Client: The target is a DUF4351 domain-containing protein from a Planctomycetaceae bacterium.

Target sequence: MKESVTYQAILKEGREEGREEGREEGREEEARRILLALGTKRFGKPSTKVRRTVASITEPAVFEGLATRMLDVKSWADLLAQIE

Starting nanobody, numbered sequentially: EVQLLESGGGLVQAGDSLRLSCAASGRTSDIKGMGWFRQAPGKEREFVAAIRLALNIIYYADSVKGRFTISRDNAKNTVYLQMNSLKPEDTAIYYCAAILSLLGKRRDDADSYDYWGQGTQVTVSS

Modelled complex:
């Protein structure tokens, strides 16, 4: 009822909102929040270093790619090594 | 250090196809993304296409979508740009570029790219 339902609702809301110049920034913020929620569920609370690394990602598609790869790795460190 | 070497440029007629290659050498395991930019005479360098290697994310500029395809050969540390349905407006020097970290980087921002090739000329006559 909590995190899983929220993830789907967040994705739907992001797709429904119209926008112009701020759309990529809003998409980035939404994608970052989702990645952190999913990774926390799978790997546990992110360290300060992990949070800083995730905060430095600016391309929304990178978050989606990392979310897909999350099934293939066992830790935050292994996940983020693919982009650092 | 990373070195990038473009090849495959030339003179073609409108409607023709051309395939550019960018071979990477040196510390190629550090490369996280690659891109193609172009610069026509009197214009600023503009984004064409990019790939994020480990995640296999591909981007295109609107002006080339459906006509250009970026791809890679992992074994050879090479990316390609297949350019179909070429137009005179595609005439430019095409540059390959590489990014060593995706952090704080954007696909279409030339300042995001750490290494650049020398460029290869593509000329499309009508």

Consultant: The structures and binding effects here may be plausible, but all are computed rather than measured.

Client: The first step makes K32M and G104Y in the nanobody. K32, in CDR1, packs against target Q82 and I83, while G104, in CDR3, shares a backbone hydrogen bond with target S56. What happens?

Consultant: Predicted binding is far weaker, and the model finds no reliable placement. Tyrosine may crowd the backbone pairing, but either mutation could be responsible.

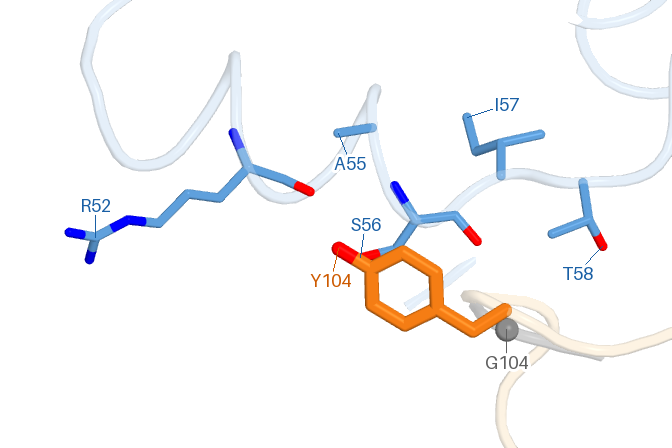
G104Y laid onto the earlier pose near target S56, I57 and T58, with the old side chain gray, the new one orange and target residues blue. Only one of the repeated predictions is pictured each time, with dashes for its possible hydrogen bonds; some don't hold up in repeat predictions, and the text doesn't count them.

Client: What about R52S, A54D, L102P and R107G? In CDR2, R52 forms a salt bridge with target E59 and A54 touches Q82. In CDR3, L102 packs and pairs backbones with target I83, and R107's backbone bonds to E59.

Consultant: This ranks far worse, with no dependable pose. Serine cannot form the salt bridge, and proline lacks a backbone NH, so two anchors may suffer at once.

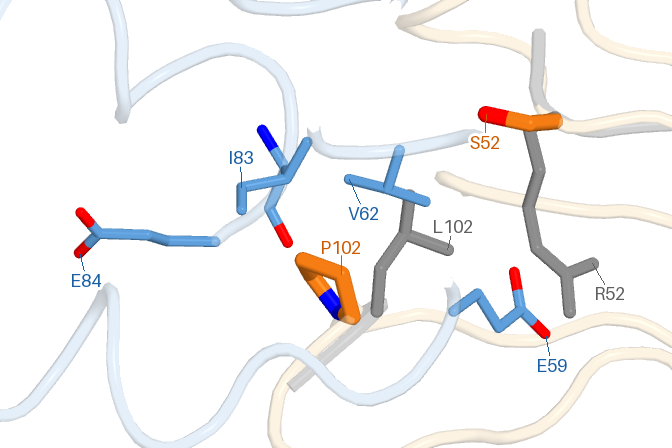
L102P and R52S laid onto the earlier pose near target E59, V62 and I83.

Client: Next come L55Y, I57F, G104N and R107H. The nanobody's L55 lies on target V62, G65 and L66, and its I57 on A61 and V62. G104 and R107 bond through their backbones to target S56 and E59.

Consultant: Predicted affinity drops sharply, and the docking is uncertain. Two aromatic rings might be too bulky against that helix, though the four mutations cannot be separated.

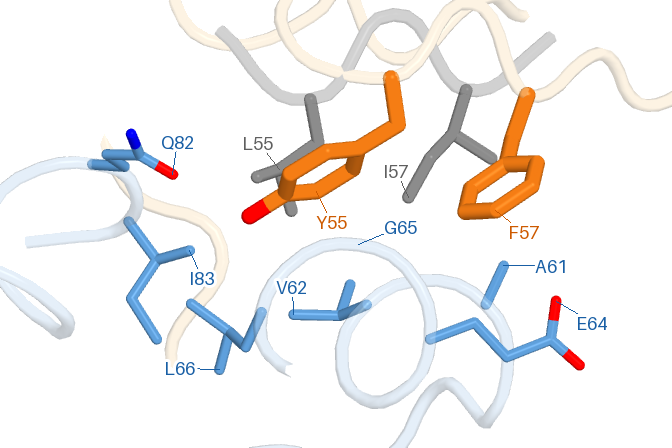
L55Y and I57F near target A61, V62, G65 and L66.

Client: And S101I with K105R, both in CDR3? S101 grazes target I83 and E84, and K105's backbone bonds to T58.

Consultant: The pair is predicted to be very damaging. No convincing complex emerges, so contacts cannot explain why.

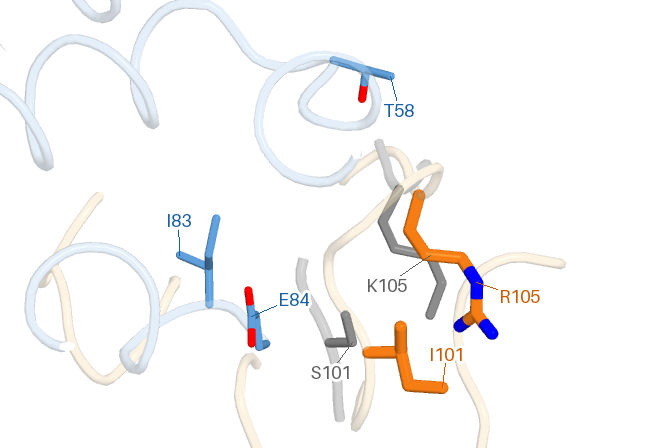
K105R and S101I near target T58, I83 and E84.

Client: Take L55Y, I57L, S101N and R106T. The first two positions cover the target helix from A61 to L66. S101 skims target I83 and E84, and R106 skims T58 and E59.

Consultant: It ranks far worse, without a trustworthy pose. L55Y now appears in two heavy losses, which is suggestive but not proof.

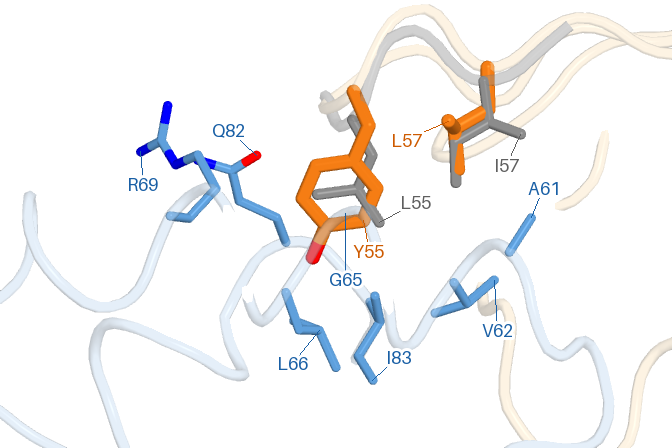
L55Y and I57L near target A61, V62, G65 and L66.

Client: How about S101H and L103Y? S101 sits at the fringe, while L103 nestles against target T53, S56 and I83.

Consultant: Much weaker binding is predicted, and the placement is unresolved. A site suited to leucine may not take a broad ring.

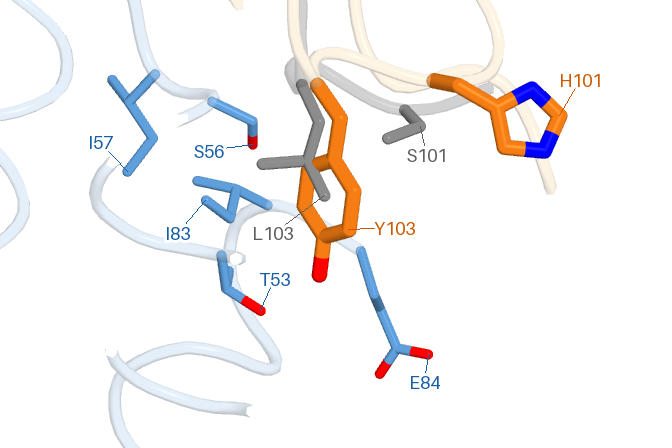
L103Y and S101H near target T53, S56 and I83.

Client: Now R52Y and G104N, which change the residue salt-bridged to target E59 and the one pairing backbones with target S56.

Consultant: Predicted binding is stronger, and this becomes the template. Y52 hydrogen-bonds to target E59 and packs on both it and V62. N104 keeps the backbone bond and adds packing on S56. The nanobody's R107 takes over the salt bridge, while its Y59 loses contact with E59. Extra packing with the acid still paired probably helps, though the credit is shared.

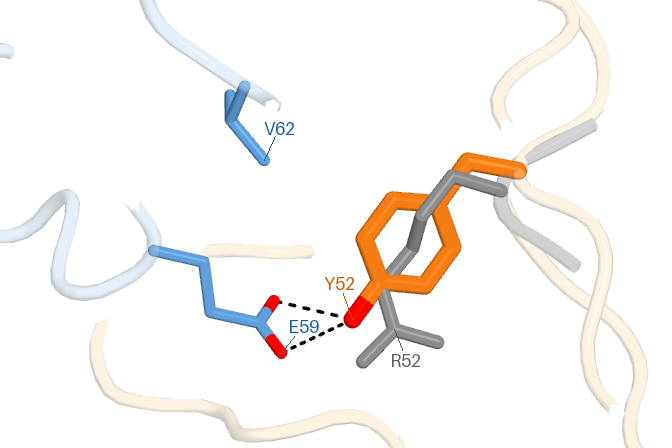
R52Y near target E59 and V62.

Client: On that template, what do Y59W, S101N, L102V and L103Q do? Y59 touches target A61, S101 grazes I83 and E84, L102 holds I83, and L103 packs on T53, S56 and I83.

Consultant: They are predicted to be very harmful. W59 and V102 retain their contacts and N101 packs on target E84, but Q103 keeps only S56, and Y52 stops packing on E59. Losing leucine's hydrophobic fit is a likely cost.

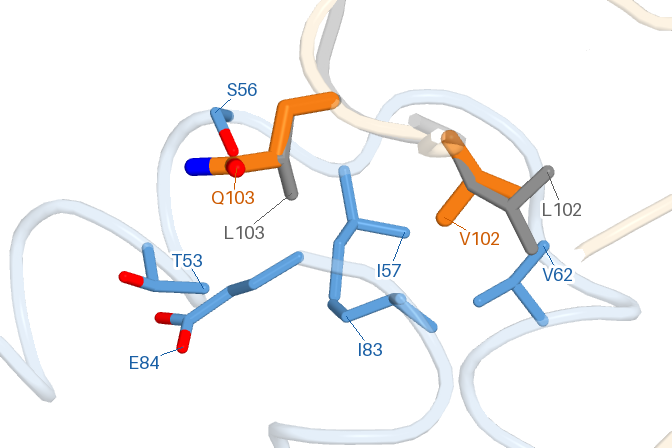
L103Q and L102V near target T53, S56 and I83.

Client: Consider A54L and R107T. A54 rests on target Q82, and R107 holds E59 by a backbone bond and a salt bridge.

Consultant: The design ranks far worse. L54 still meets target Q82, T107 swaps the salt bridge for a hydrogen bond, and the nanobody's Y59 leaves A61. Leucine may be too large here, or threonine a poor partner for the acid.

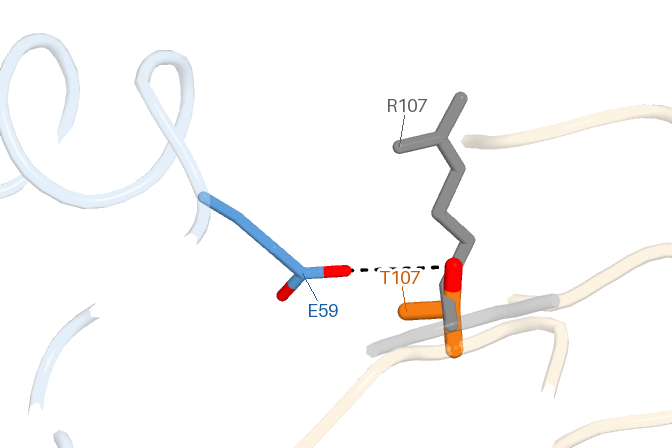
R107T near target E59.

Client: And M34V with R107H? M34, in CDR1, has no steady target contact, and R107 has that double hold on target E59.

Consultant: Predicted affinity increases, so both enter the template. V34 stays off the target, while H107 keeps the backbone bond and hydrogen-bonds to E59. L55 gains packing on target G65, and Y59 leaves A61. The salt bridge thus seems dispensable. Threonine bonded similarly, so the contacts hardly explain the gain, and V34 may act indirectly.

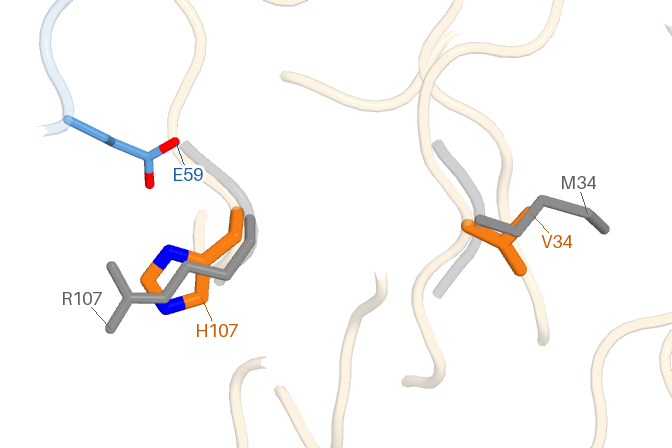
R107H and M34V, with target E59.

Client: What of L103V and R106L? L103 packs on target T53, S56 and I83, and in this template R106 forms a salt bridge with E24.

Consultant: Predicted binding is much weaker. V103 only brushes its neighbors, and L106 trades the salt bridge for packing on target E59, although S101 gains a bond to I83's backbone. Valine is probably too short to fill the site.

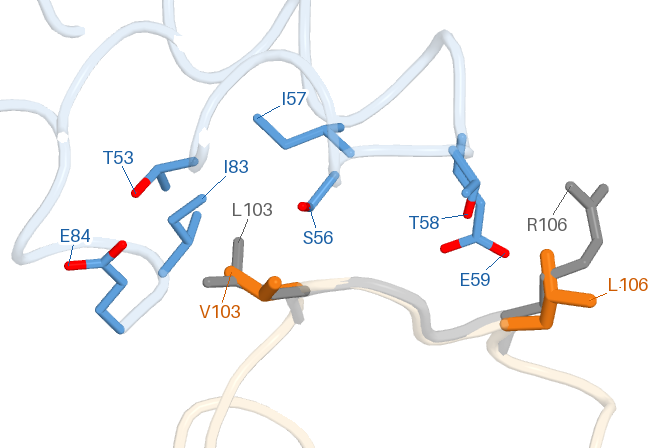
L103V and R106L near target T53, S56, E59 and I83.

Client: Next are K32H and I57L. K32 lies against target Q82 and I83, and the nanobody's I57 against A61 and V62.

Consultant: This ranks worse. H32 adds bonds to the backbone of target Q82 and E84, and L57 keeps the same partners, so contacts do not explain the loss.

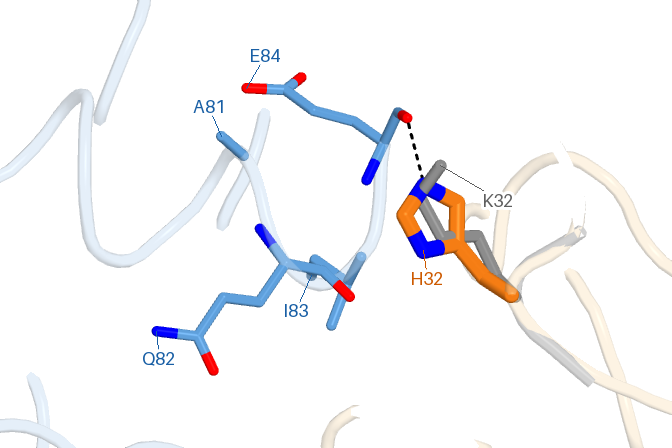
K32H near target Q82, I83 and E84.

Client: How do L55Y and L100P fare? L55 covers target V62, G65 and L66, and L100, in CDR3, just reaches E84.

Consultant: They are predicted to be highly damaging. Y55 leaves target V62 and spreads toward R69, Q82 and I83, while K32 loses I83. P100 still only grazes E84. The ring may displace useful packing, or proline may distort the loop.

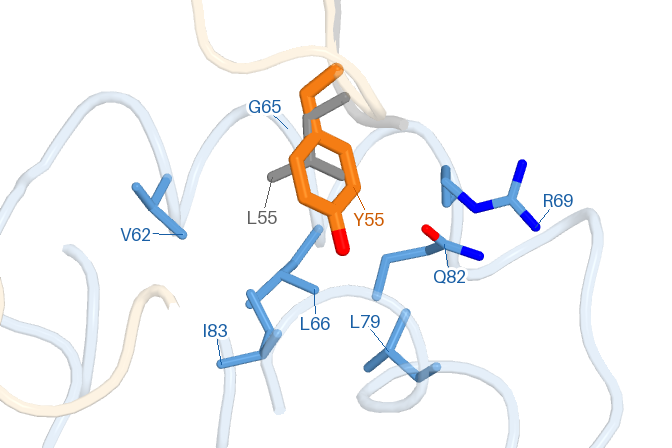
L55Y near target V62, G65, L66, R69, Q82 and I83.

Client: Then S101N with L103Y? S101 lightly touches target I83 and E84, and L103 sits on T53, S56 and I83.

Consultant: Predicted affinity decreases steeply. Both new residues pack on target E84, and Y103 hydrogen-bonds to it but loses I83. A polar contact at the chain's end may be poor compensation for hydrophobic packing.

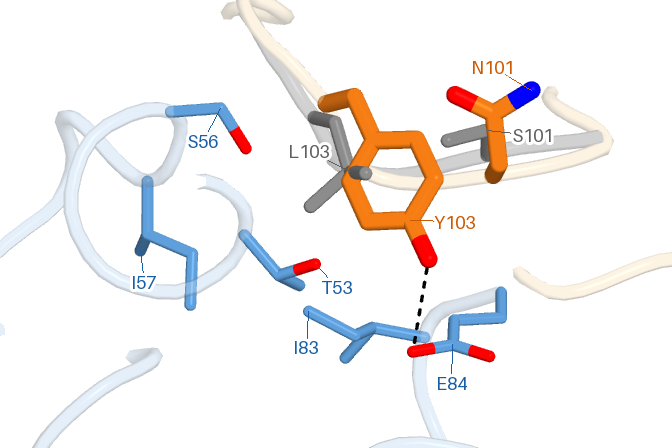
L103Y and S101N near target T53, S56, I83 and E84.

Client: Suppose S101D accompanies L103Y instead, replacing the same serine and leucine by target I83.

Consultant: That also ranks far worse. D101 hardly meets the target, and Y103 packs on T53, S56, I83 and E84. Since I83 is retained, losing it cannot be the whole explanation. Tyrosine's shape may fit badly, or position 101 may need its serine.

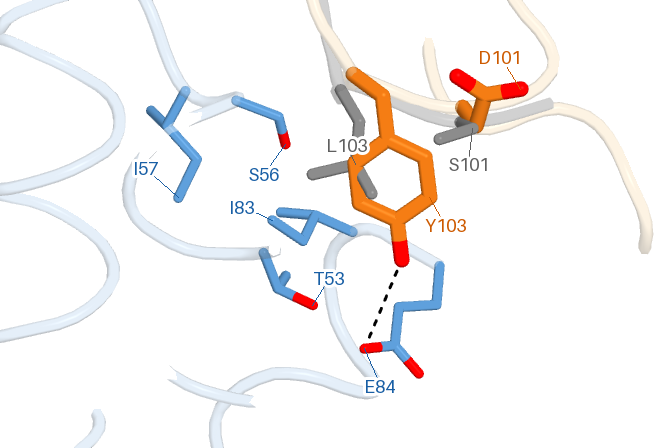
L103Y and S101D near target T53, S56, I83 and E84.

Client: What about N56G, N104G, K105R and D114N? The nanobody's N56 and D114 have no lasting target contact. N104 bonds to and packs on target S56, and K105's backbone bonds to T58.

Consultant: Predicted binding is weaker. Both backbone bonds survive and positions 56 and 114 stay clear, but G104 loses the packing on target S56. That loss, or looser loops from two glycines, could explain it.

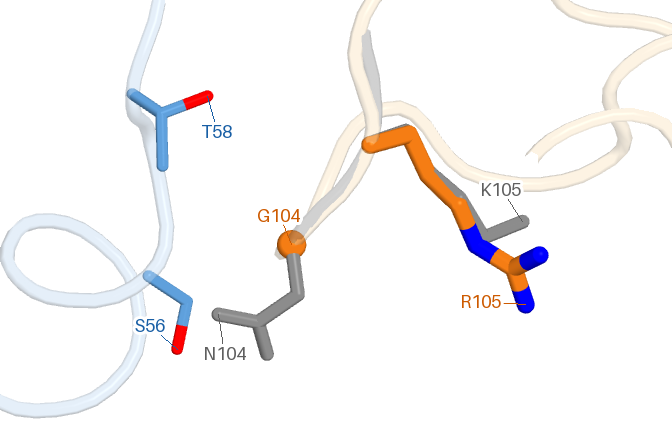
K105R and N104G near target S56 and T58.

Client: And K32H with S101K? K32 packs on target Q82 and I83, and S101 brushes I83 and E84.

Consultant: The combination is predicted to be harmful. H32 bonds to the backbone of target A81 and E84 and packs on I83 and E84, as K101 does on E84. Both K32H designs add hydrogen bonds yet lose ground, perhaps because lysine's charge suits the acidic chain end.

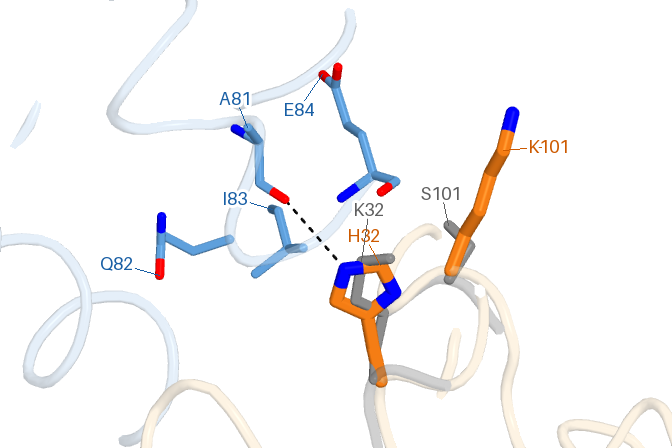
K32H and S101K near target A81, Q82, I83 and E84.

Client: Now I99R, K105R, R106K and D108Y, all in CDR3. I99 and D108 make no steady contact, K105's backbone bonds to target T58, and R106 pairs with E24.

Consultant: These are predicted to be advantageous and are kept. K106 gives up target E24, bonds to T58's backbone and packs on E59. R105 loses its bond and, like R99, only grazes the target, while Y108 stays clear. K32 gains target E84 and L103 gains target I57, though N104 stops packing on S56. Added positive charge near E59 may help, but no mutation is isolated.

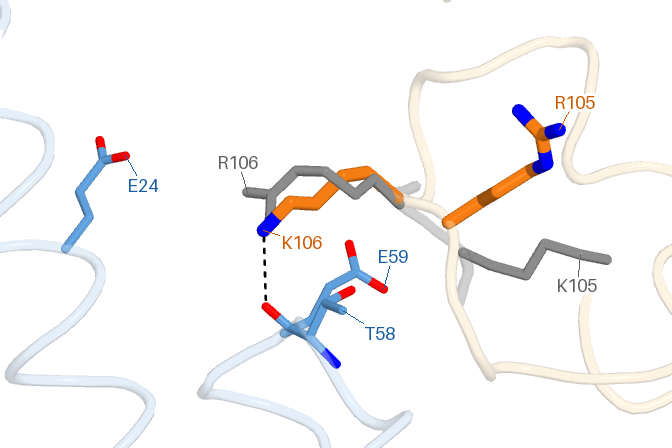
R106K and K105R near target E24, T58 and E59.

Client: Which design is best overall?

Consultant: This last one, which ranks far better than the start and has a confidently predicted interface. It carries M34V, R52Y, I99R, G104N, K105R, R106K, R107H and D108Y.

Final sequence: EVQLLESGGGLVQAGDSLRLSCAASGRTSDIKGVGWFRQAPGKEREFVAAIYLALNIIYYADSVKGRFTISRDNAKNTVYLQMNSLKPEDTAIYYCAARLSLLNRKHYDADSYDYWGQGTQVTVSS

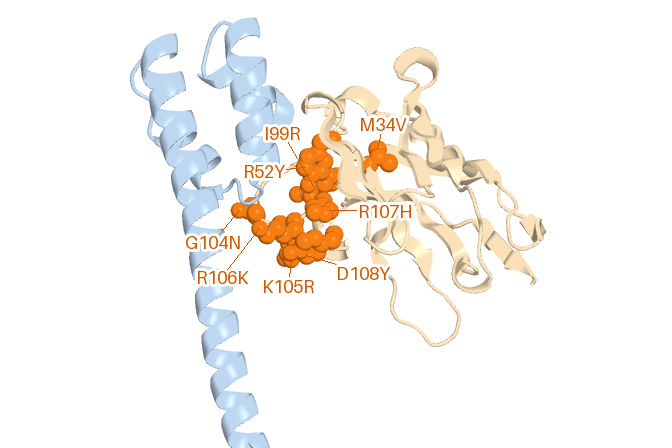
The final complex, target pale blue and nanobody pale orange, with side chains that differ from the start as orange spheres.

Client: So what does this target want from a binder?

Consultant: The predictions favor surrounding target E59 with hydrogen bonds and packing, supplied by the nanobody's Y52, K106 and H107, with no salt bridge required. They also favor backbone pairing from L102 to target I83 and from N104 to target S56. Between those anchors, leucine at 103 suits the site formed by target T53, S56, I57 and I83.

In CDR2, aliphatic side chains at 55 and 57 cover target A61, V62 and G65, while a small A54 touches Q82 and bonds through its backbone to R69. Lysine at 32 suits the target's last three residues.

The predictions argue against tyrosine at 55 or 103, shorter or polar residues at 103, prolines at 100 or 102, and replacing K32 or S101. Every step changes several residues, so those warnings are inferences, and extra contacts alone are no guarantee of stronger predicted binding.